# Nanobody substitutions against a putative addiction module antidote protein

The target is a putative addiction module antidote protein from Parachlamydiaceae.

Target sequence: MRKLQSYKEQLVERLKDSEYASAYLKACLDESFETNDIGVFQLAIRNVVEAHGGMTEISSKIDVNRESFYKSLSEKGNAKFFTLANAIKACGLEMDFHPIGV

Starting nanobody, numbered sequentially along the chain: EVQLVESGGGLVQAGGSLRLSCAASGSISDDRYQRWYRQAPGKQRELVASIDPDGDISYVDSVKGRFTISRDNAENTLYLQMNSLKPEDTAVYYCWDFDFTLGPKSYWGQGTQVTVSS

Here is the predicted structure of the unmutated complex.
Amino acid sequence: MRKLQSYKEQLVERLKDSEYASAYLKACLDESFETNDIGVFQLAIRNVVEAHGGMTEISSKIDVNRESFYKSLSEKGNAKFFTLANAIKACGLEMDFHPIGV
Amino acid sequence: EVQLVESGGGLVQAGGSLRLSCAASGSISDDRYQRWYRQAPGKQRELVASIDPDGDISYVDSVKGRFTISRDNAENTLYLQMNSLKPEDTAVYYCWDFDFTLGPKSYWGQGTQVTVSS
């Protein structure tokens, strides 16, 4: 096989498409609810950050320490809601709410 | 689609050891989050150990120093080495596998029974 990219690199490339990234974050958030564990969602945001400028650029945009930001988006991370929301917004996405059943 | 099959469970005396395996088959990426859970009779399923895509490992406090999670990416197999087993470790043990890249999707094994007699 003439594969020059890992599966992770291919995912990061797909996540540059904002519609794909939106659907991806939704699916990972649903998994976090199923397992009652925010870790899947936090790691998913880290992947989207990689696709939309990387840790250095995004942490600068939202005015947080890069190392703390990286750690907060890990399995064991305890990212604050505003950190997650600001990261998502810096990646060109926003959270929206829909009534159950729509 | 991915299938997970646990093995290595059984009956063991307190203080003994068991090694659980979870073999994955199907379309497998290099970007996976893997865990062992257990469920004792009459209790909710609880997390035992995890290994994230970066290889970072964590354990529930009750098993620290006794259990070791590991994986062999060449064999697509997740392991749980259980030493110094106690009757309180009696449960059905499940592997869980989440694929960030080919999914995103999670998979559960069928479970393997571990019974520790006093």

All structures and binding outcomes here are computed predictions, not assay results.

## Trial 1: Asp31Gln/Thr101Trp

With Asp31Gln/Thr101Trp, the nanobody is predicted to bind better than the starting design. In CDR1, Asp31 only grazes the target, whereas glutamine rests against target Tyr7 and Lys8. In CDR3, tryptophan keeps threonine's contact with target Tyr7 and backbone hydrogen bond to Arg14, and extends over Gln10, Leu11 and Arg14. Broader burial may explain the gain, though neither substitution can be credited alone. This variant becomes the current lead.

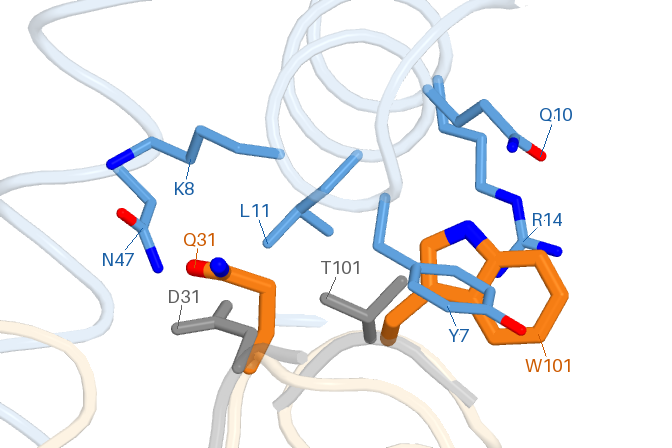
Asp31Gln/Thr101Trp near target Tyr7, Lys8, Leu11 and Arg14, with old side chains gray, new ones orange and target residues blue. Throughout, dashed lines are the polar contacts of just the one model drawn; the description keeps to bonds found in a majority of the models.

## Trial 2: Trp96Tyr

Trp96Tyr, in CDR3, leaves predicted binding about the same. Tyrosine preserves the hydrogen bond to target Glu31 and the packing against Glu31 and Thr35, but does not reach Val40. The smaller ring seems an adequate replacement, and the current lead stays.

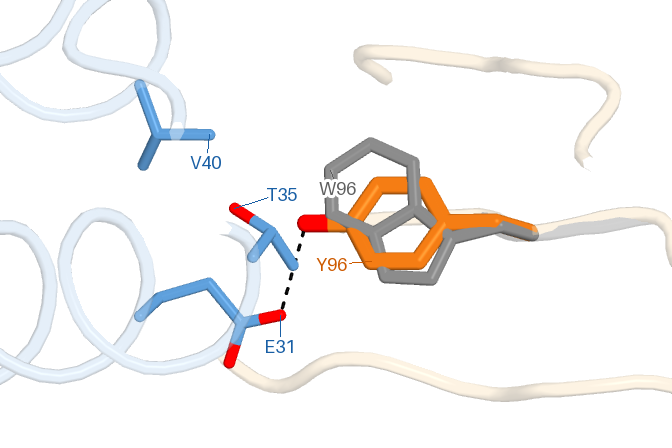
Trp96Tyr with target Glu31, Thr35 and Val40.

## Trial 3: Ser29Gly

The CDR1 substitution Ser29Gly is predicted to bind worse and is dropped. Serine lies against target Tyr7, a contact that nearly vanishes with glycine. Lost packing, perhaps with a more flexible loop, could account for the cost.

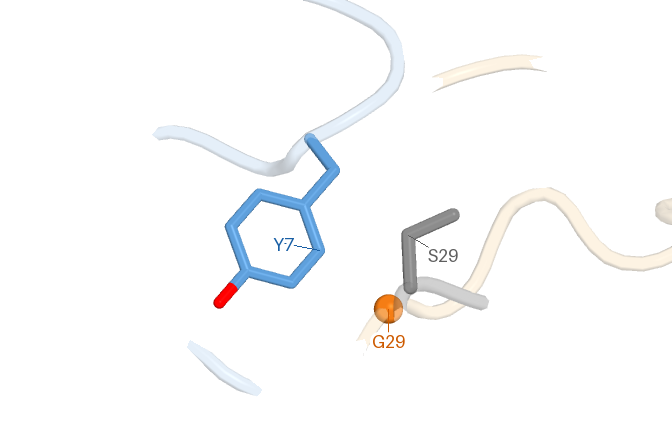
Ser29Gly beside target Tyr7.

## Trial 4: Phe98Tyr

Phe98Tyr is predicted to bind far worse and is rejected. In the current lead, this CDR3 ring nestles against target Cys28, Glu31 and Val40. The variant cannot be placed reliably on the target, so the cause is uncertain, but a snug site may offer the added hydroxyl neither room nor a partner.

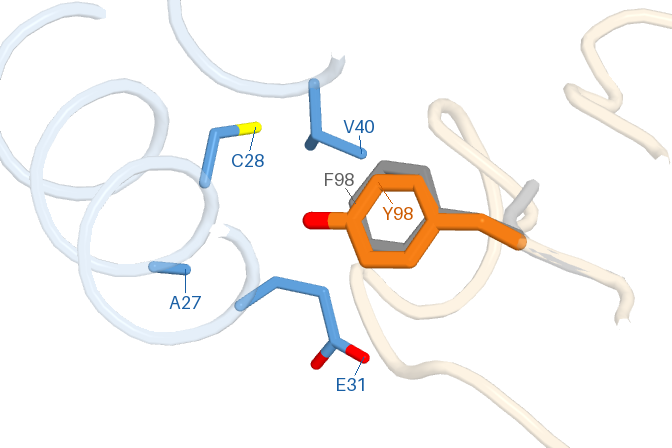
Phe98Tyr with target Ala27, Cys28, Glu31 and Val40.

## Trial 5: Ser50Asn

With Ser50Asn in CDR2, the nanobody is predicted to bind far worse. Serine donates a hydrogen bond to target Glu75, while the variant yields no dependable model of the complex. Asparagine can also donate, so its greater size or different geometry may be the obstacle. Serine stays.

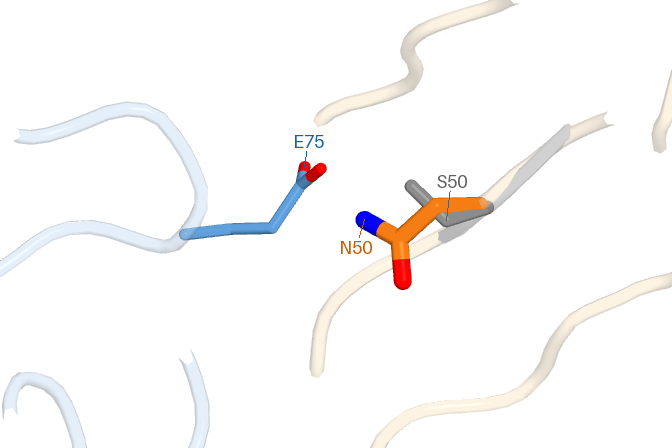
Ser50Asn near target Glu75, with the variant overlaid on the earlier design's pose.

## Trial 6: Asp30Leu/Trp96Asp

The pair Asp30Leu/Trp96Asp is predicted to bind far worse and is discarded. In the current lead, CDR1's Asp30 touches target Tyr7, and Trp96 hydrogen-bonds to target Glu31 while covering Thr35 and Val40. The variant's position is unresolved. An aspartate beside target Glu31 could be repelled, but the effects of the two substitutions cannot be separated.

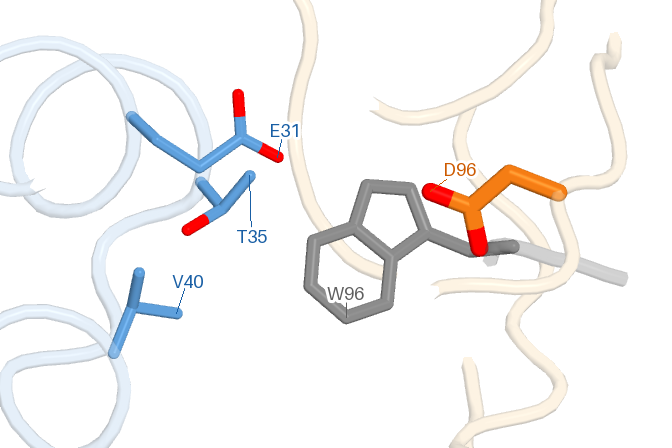
Trp96Asp with target Glu31, Thr35 and Val40.

## Trial 7: Asp54Gln

Asp54Gln is predicted to bind worse. The CDR2 aspartate forms a salt bridge with target Arg46 and a hydrogen bond to Tyr70, whereas glutamine manages only a hydrogen bond to Arg46. A neutral amide appears to be a poor substitute for the charge, and aspartate is retained.

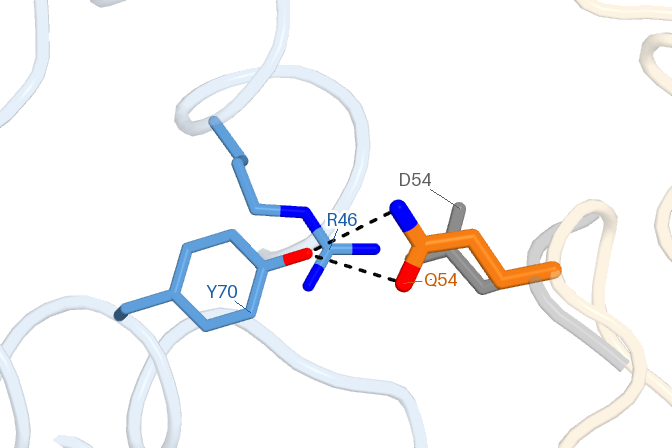
Asp54Gln with target Arg46 and Tyr70.

## Trial 8: Tyr33Val

Tyr33Val, in CDR1, is predicted to bind far better. Tyrosine lies against target Gly39, Val40, Leu43 and Glu75, while valine only brushes the last two. Elsewhere, nanobody Ser106 gains packing against target Glu31, and Trp96 leaves target Val40. These contacts do not explain so large a gain, although the bulky ring may have crowded the interface. This variant becomes the current lead.

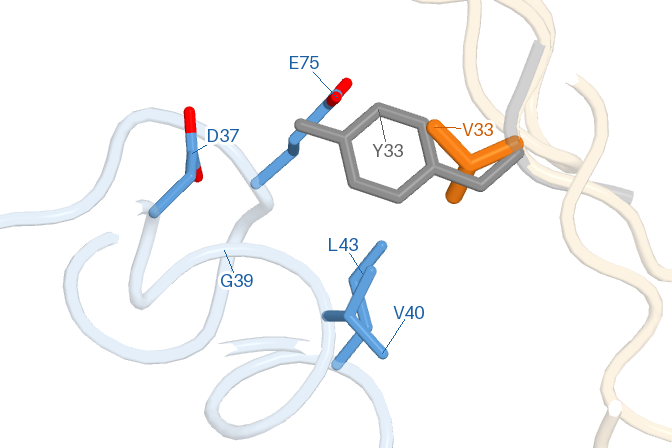
Tyr33Val with target Gly39, Val40, Leu43 and Glu75.

## Trial 9: Phe100Tyr

Predicted binding is essentially unchanged by Phe100Tyr in CDR3. Either ring sits among target Tyr24, Cys28, Val40, Leu43 and Ala44, and tyrosine adds a hydrogen bond to the Val40 backbone. That bond may merely repay the cost of taking the hydroxyl out of water. Phenylalanine remains.

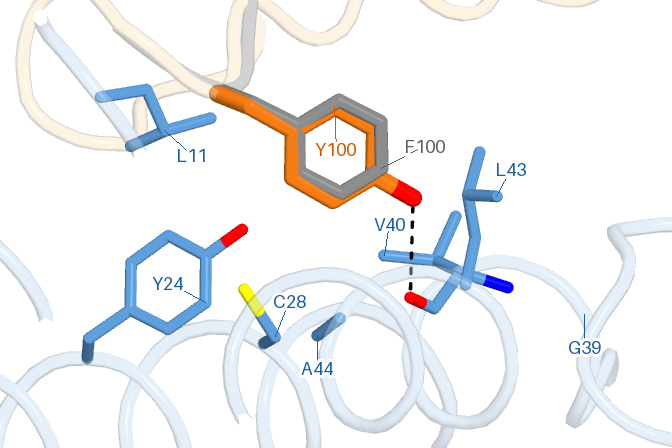
Phe100Tyr among target Tyr24, Cys28, Val40, Leu43 and Ala44.

## Trial 10: Trp96His

Trp96His is predicted to bind about as well as the current lead and is not adopted. Histidine keeps the hydrogen bond to target Glu31 but gives up packing against Glu31 and Thr35. This suggests that a large ring is dispensable here when the bond survives.

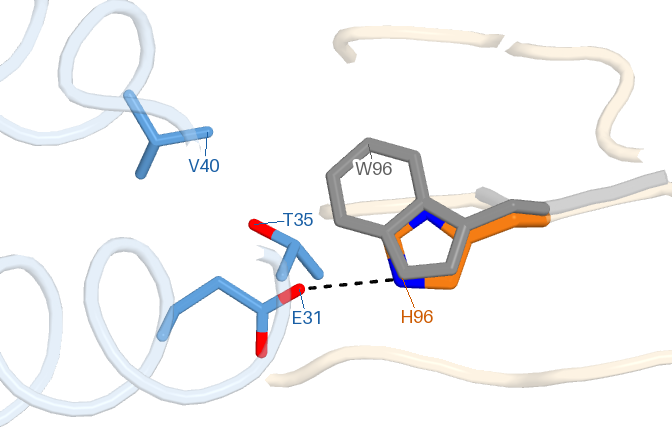
Trp96His with target Glu31, Thr35 and Val40.

## Trial 11: Ser29Ile/Pro53Met

Together, Ser29Ile/Pro53Met are predicted to bind far worse, and both are dropped. Isoleucine meets target Tyr7 as serine does, although nanobody Asp30 loses that contact. In CDR2, methionine presses against target Leu43, which proline scarcely reaches. The contacts give no clear explanation, and either added bulk or the loss of proline's rigidity could disturb the loops.

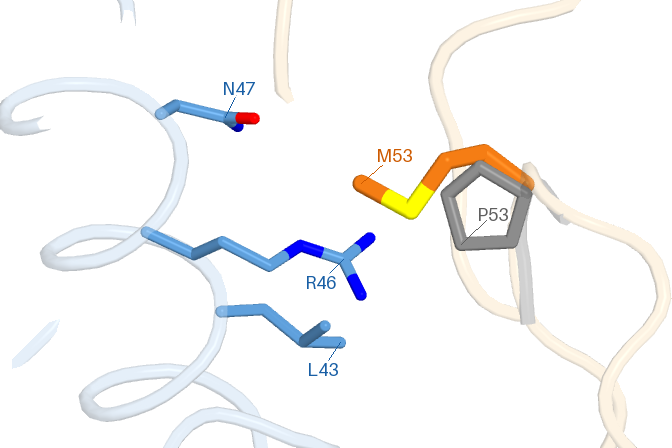
Pro53Met with target Leu43, Arg46 and Asn47.

## Trial 12: Gln31Glu/Val33Pro

Gln31Glu/Val33Pro is predicted to bind far worse and is rejected. In the current lead, Gln31 contacts target Tyr7 and Lys8, and Val33 skims target Leu43 and Glu75. No trustworthy arrangement emerges for the variant. Proline might distort CDR1, or the new charge might be poorly accommodated, and the trial cannot distinguish these possibilities.

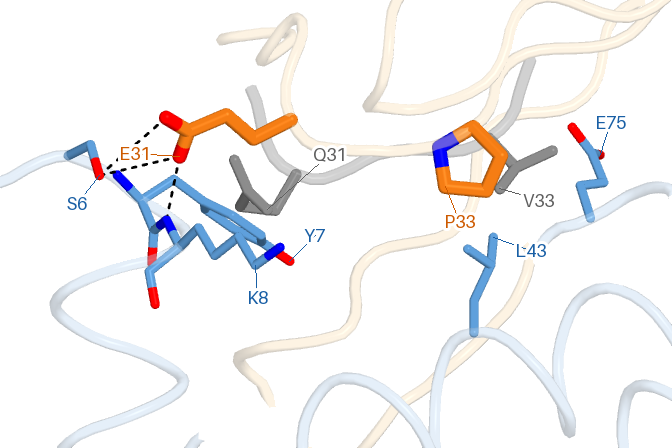
Gln31Glu/Val33Pro with target Tyr7, Lys8, Leu43 and Glu75.

## Trial 13: Trp96Tyr

Trp96Tyr, now made alongside Val33, is predicted to bind better and becomes the current lead. Both rings hydrogen-bond to target Glu31 and lie against Glu31 and Thr35, so direct contacts do not explain the gain. Unlike in trial 2, tryptophan has no contact with target Val40 to surrender, which may be why the same substitution fares differently.

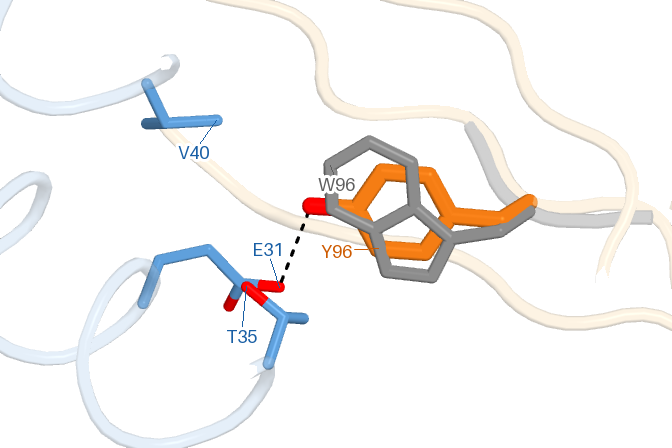
Trp96Tyr beside target Glu31, Thr35 and Val40.

## Trial 14: Trp101Pro

Trp101Pro makes little difference to predicted binding and is not kept. Proline retains contact with target Tyr7 and Leu11 and the backbone hydrogen bond to Arg14, while shedding the packing against Gln10 and Arg14. Tryptophan's extra reach therefore seems unnecessary.

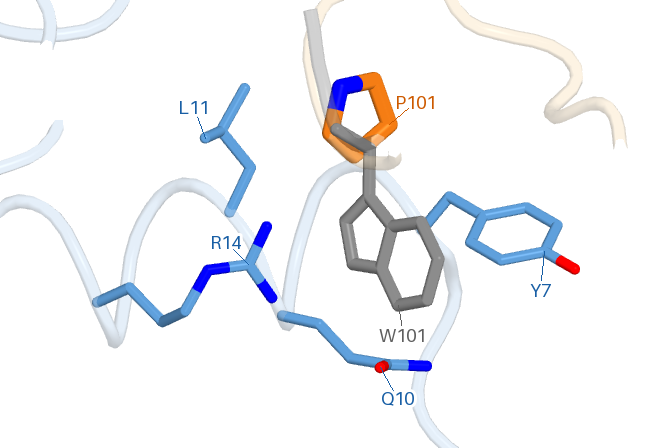
Trp101Pro with target Tyr7, Gln10, Leu11 and Arg14.

## Trial 15: Gln31Tyr

With Gln31Tyr, predicted binding holds roughly level. Tyrosine keeps glutamine's contact with target Lys8 and trades Tyr7 for Leu11 and Asn47, hydrogen-bonding to the latter. Meanwhile, nanobody Trp101 loses its backbone bond to target Arg14, so gains and losses may cancel. Glutamine stays.

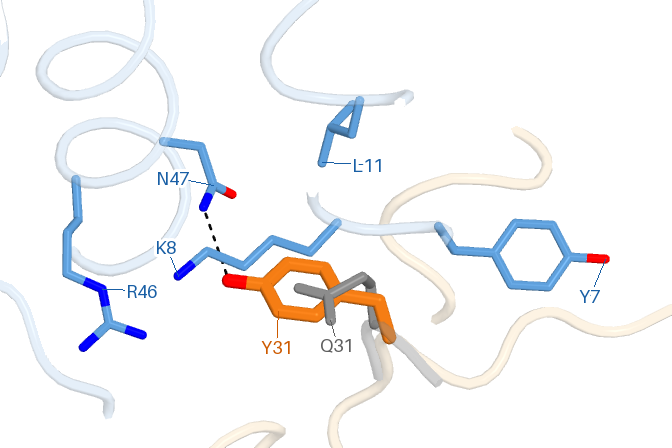
Gln31Tyr with target Tyr7, Lys8, Leu11 and Asn47.

## Trial 16: Arg35His

The CDR1 substitution Arg35His is predicted to bind worse and is set aside. Arginine forms salt bridges with target Asp37 and Glu75, whereas histidine touches and hydrogen-bonds to Glu75 alone. Being shorter and mostly uncharged, it probably cannot serve both acidic residues.

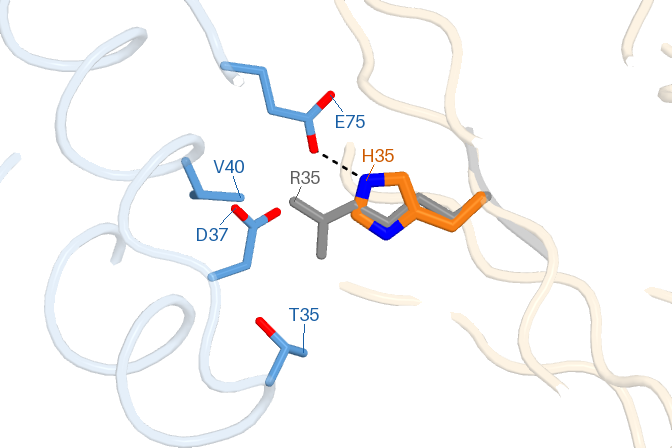
Arg35His with target Asp37 and Glu75.

## Trial 17: Trp101Val

Trp101Val is predicted to bind better and becomes the current lead. Valine holds on to target Tyr7 and Leu11 and the backbone bond to Arg14, releasing the packing against Gln10 and Arg14. A compact nonpolar group may fit this patch more easily. Proline makes the same contacts without a gain, however, so backbone shape may also matter.

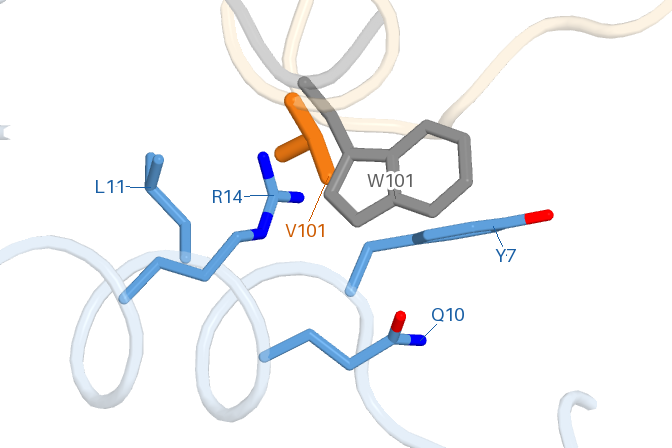
Trp101Val with target Tyr7, Gln10, Leu11 and Arg14.

## The final design

The best design overall carries Asp31Gln/Tyr33Val/Trp96Tyr/Thr101Val. It is predicted to bind far better than the starting nanobody, and its interface is modelled with confidence.

Final sequence: EVQLVESGGGLVQAGGSLRLSCAASGSISDQRVQRWYRQAPGKQRELVASIDPDGDISYVDSVKGRFTISRDNAENTLYLQMNSLKPEDTAVYYCYDFDFVLGPKSYWGQGTQVTVSS

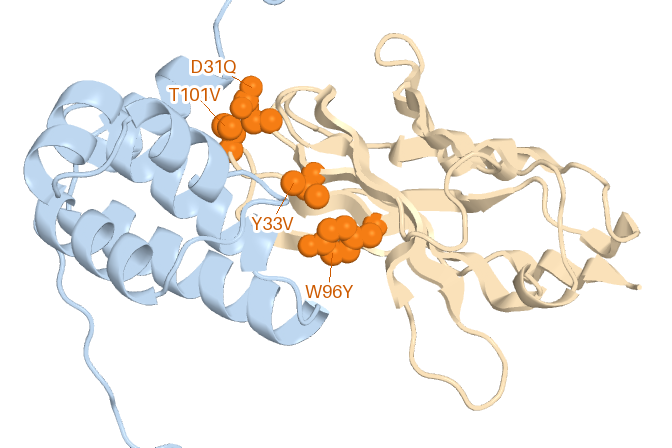
The final complex, with the target pale blue, the nanobody pale orange and side chains that differ from the start as orange spheres.

## What the target wants from a binder

On the target's helices, the predictions favor aromatic contacts from CDR3. Nanobody Phe98 belongs against target Cys28, Glu31 and Val40, and position 100 accepts phenylalanine or tyrosine against Val40 and Leu43. Position 96 suits a ring that hydrogen-bonds to target Glu31, with tyrosine preferred once Val33 is present.

Around target Tyr7 and Leu11, they favor valine at nanobody position 101, with its backbone bonded to target Arg14. Serine is preferred at position 29, and glutamine or tyrosine serves at 31, beside target Lys8.

The favored polar contacts pair nanobody Arg35 with target Asp37 and Glu75, nanobody Ser50 with target Glu75, and nanobody Asp54 with target Arg46. Nearby, position 33 does much better with valine than with tyrosine, despite touching less of the target.

The predictions argue against giving up the charge at nanobody position 35 or 54, adding a hydroxyl at 98, enlarging Ser50 to asparagine, or trimming Ser29 to glycine. Asp30Leu/Trp96Asp, Ser29Ile/Pro53Met and Gln31Glu/Val33Pro are disfavored as pairs, with their individual effects unknown.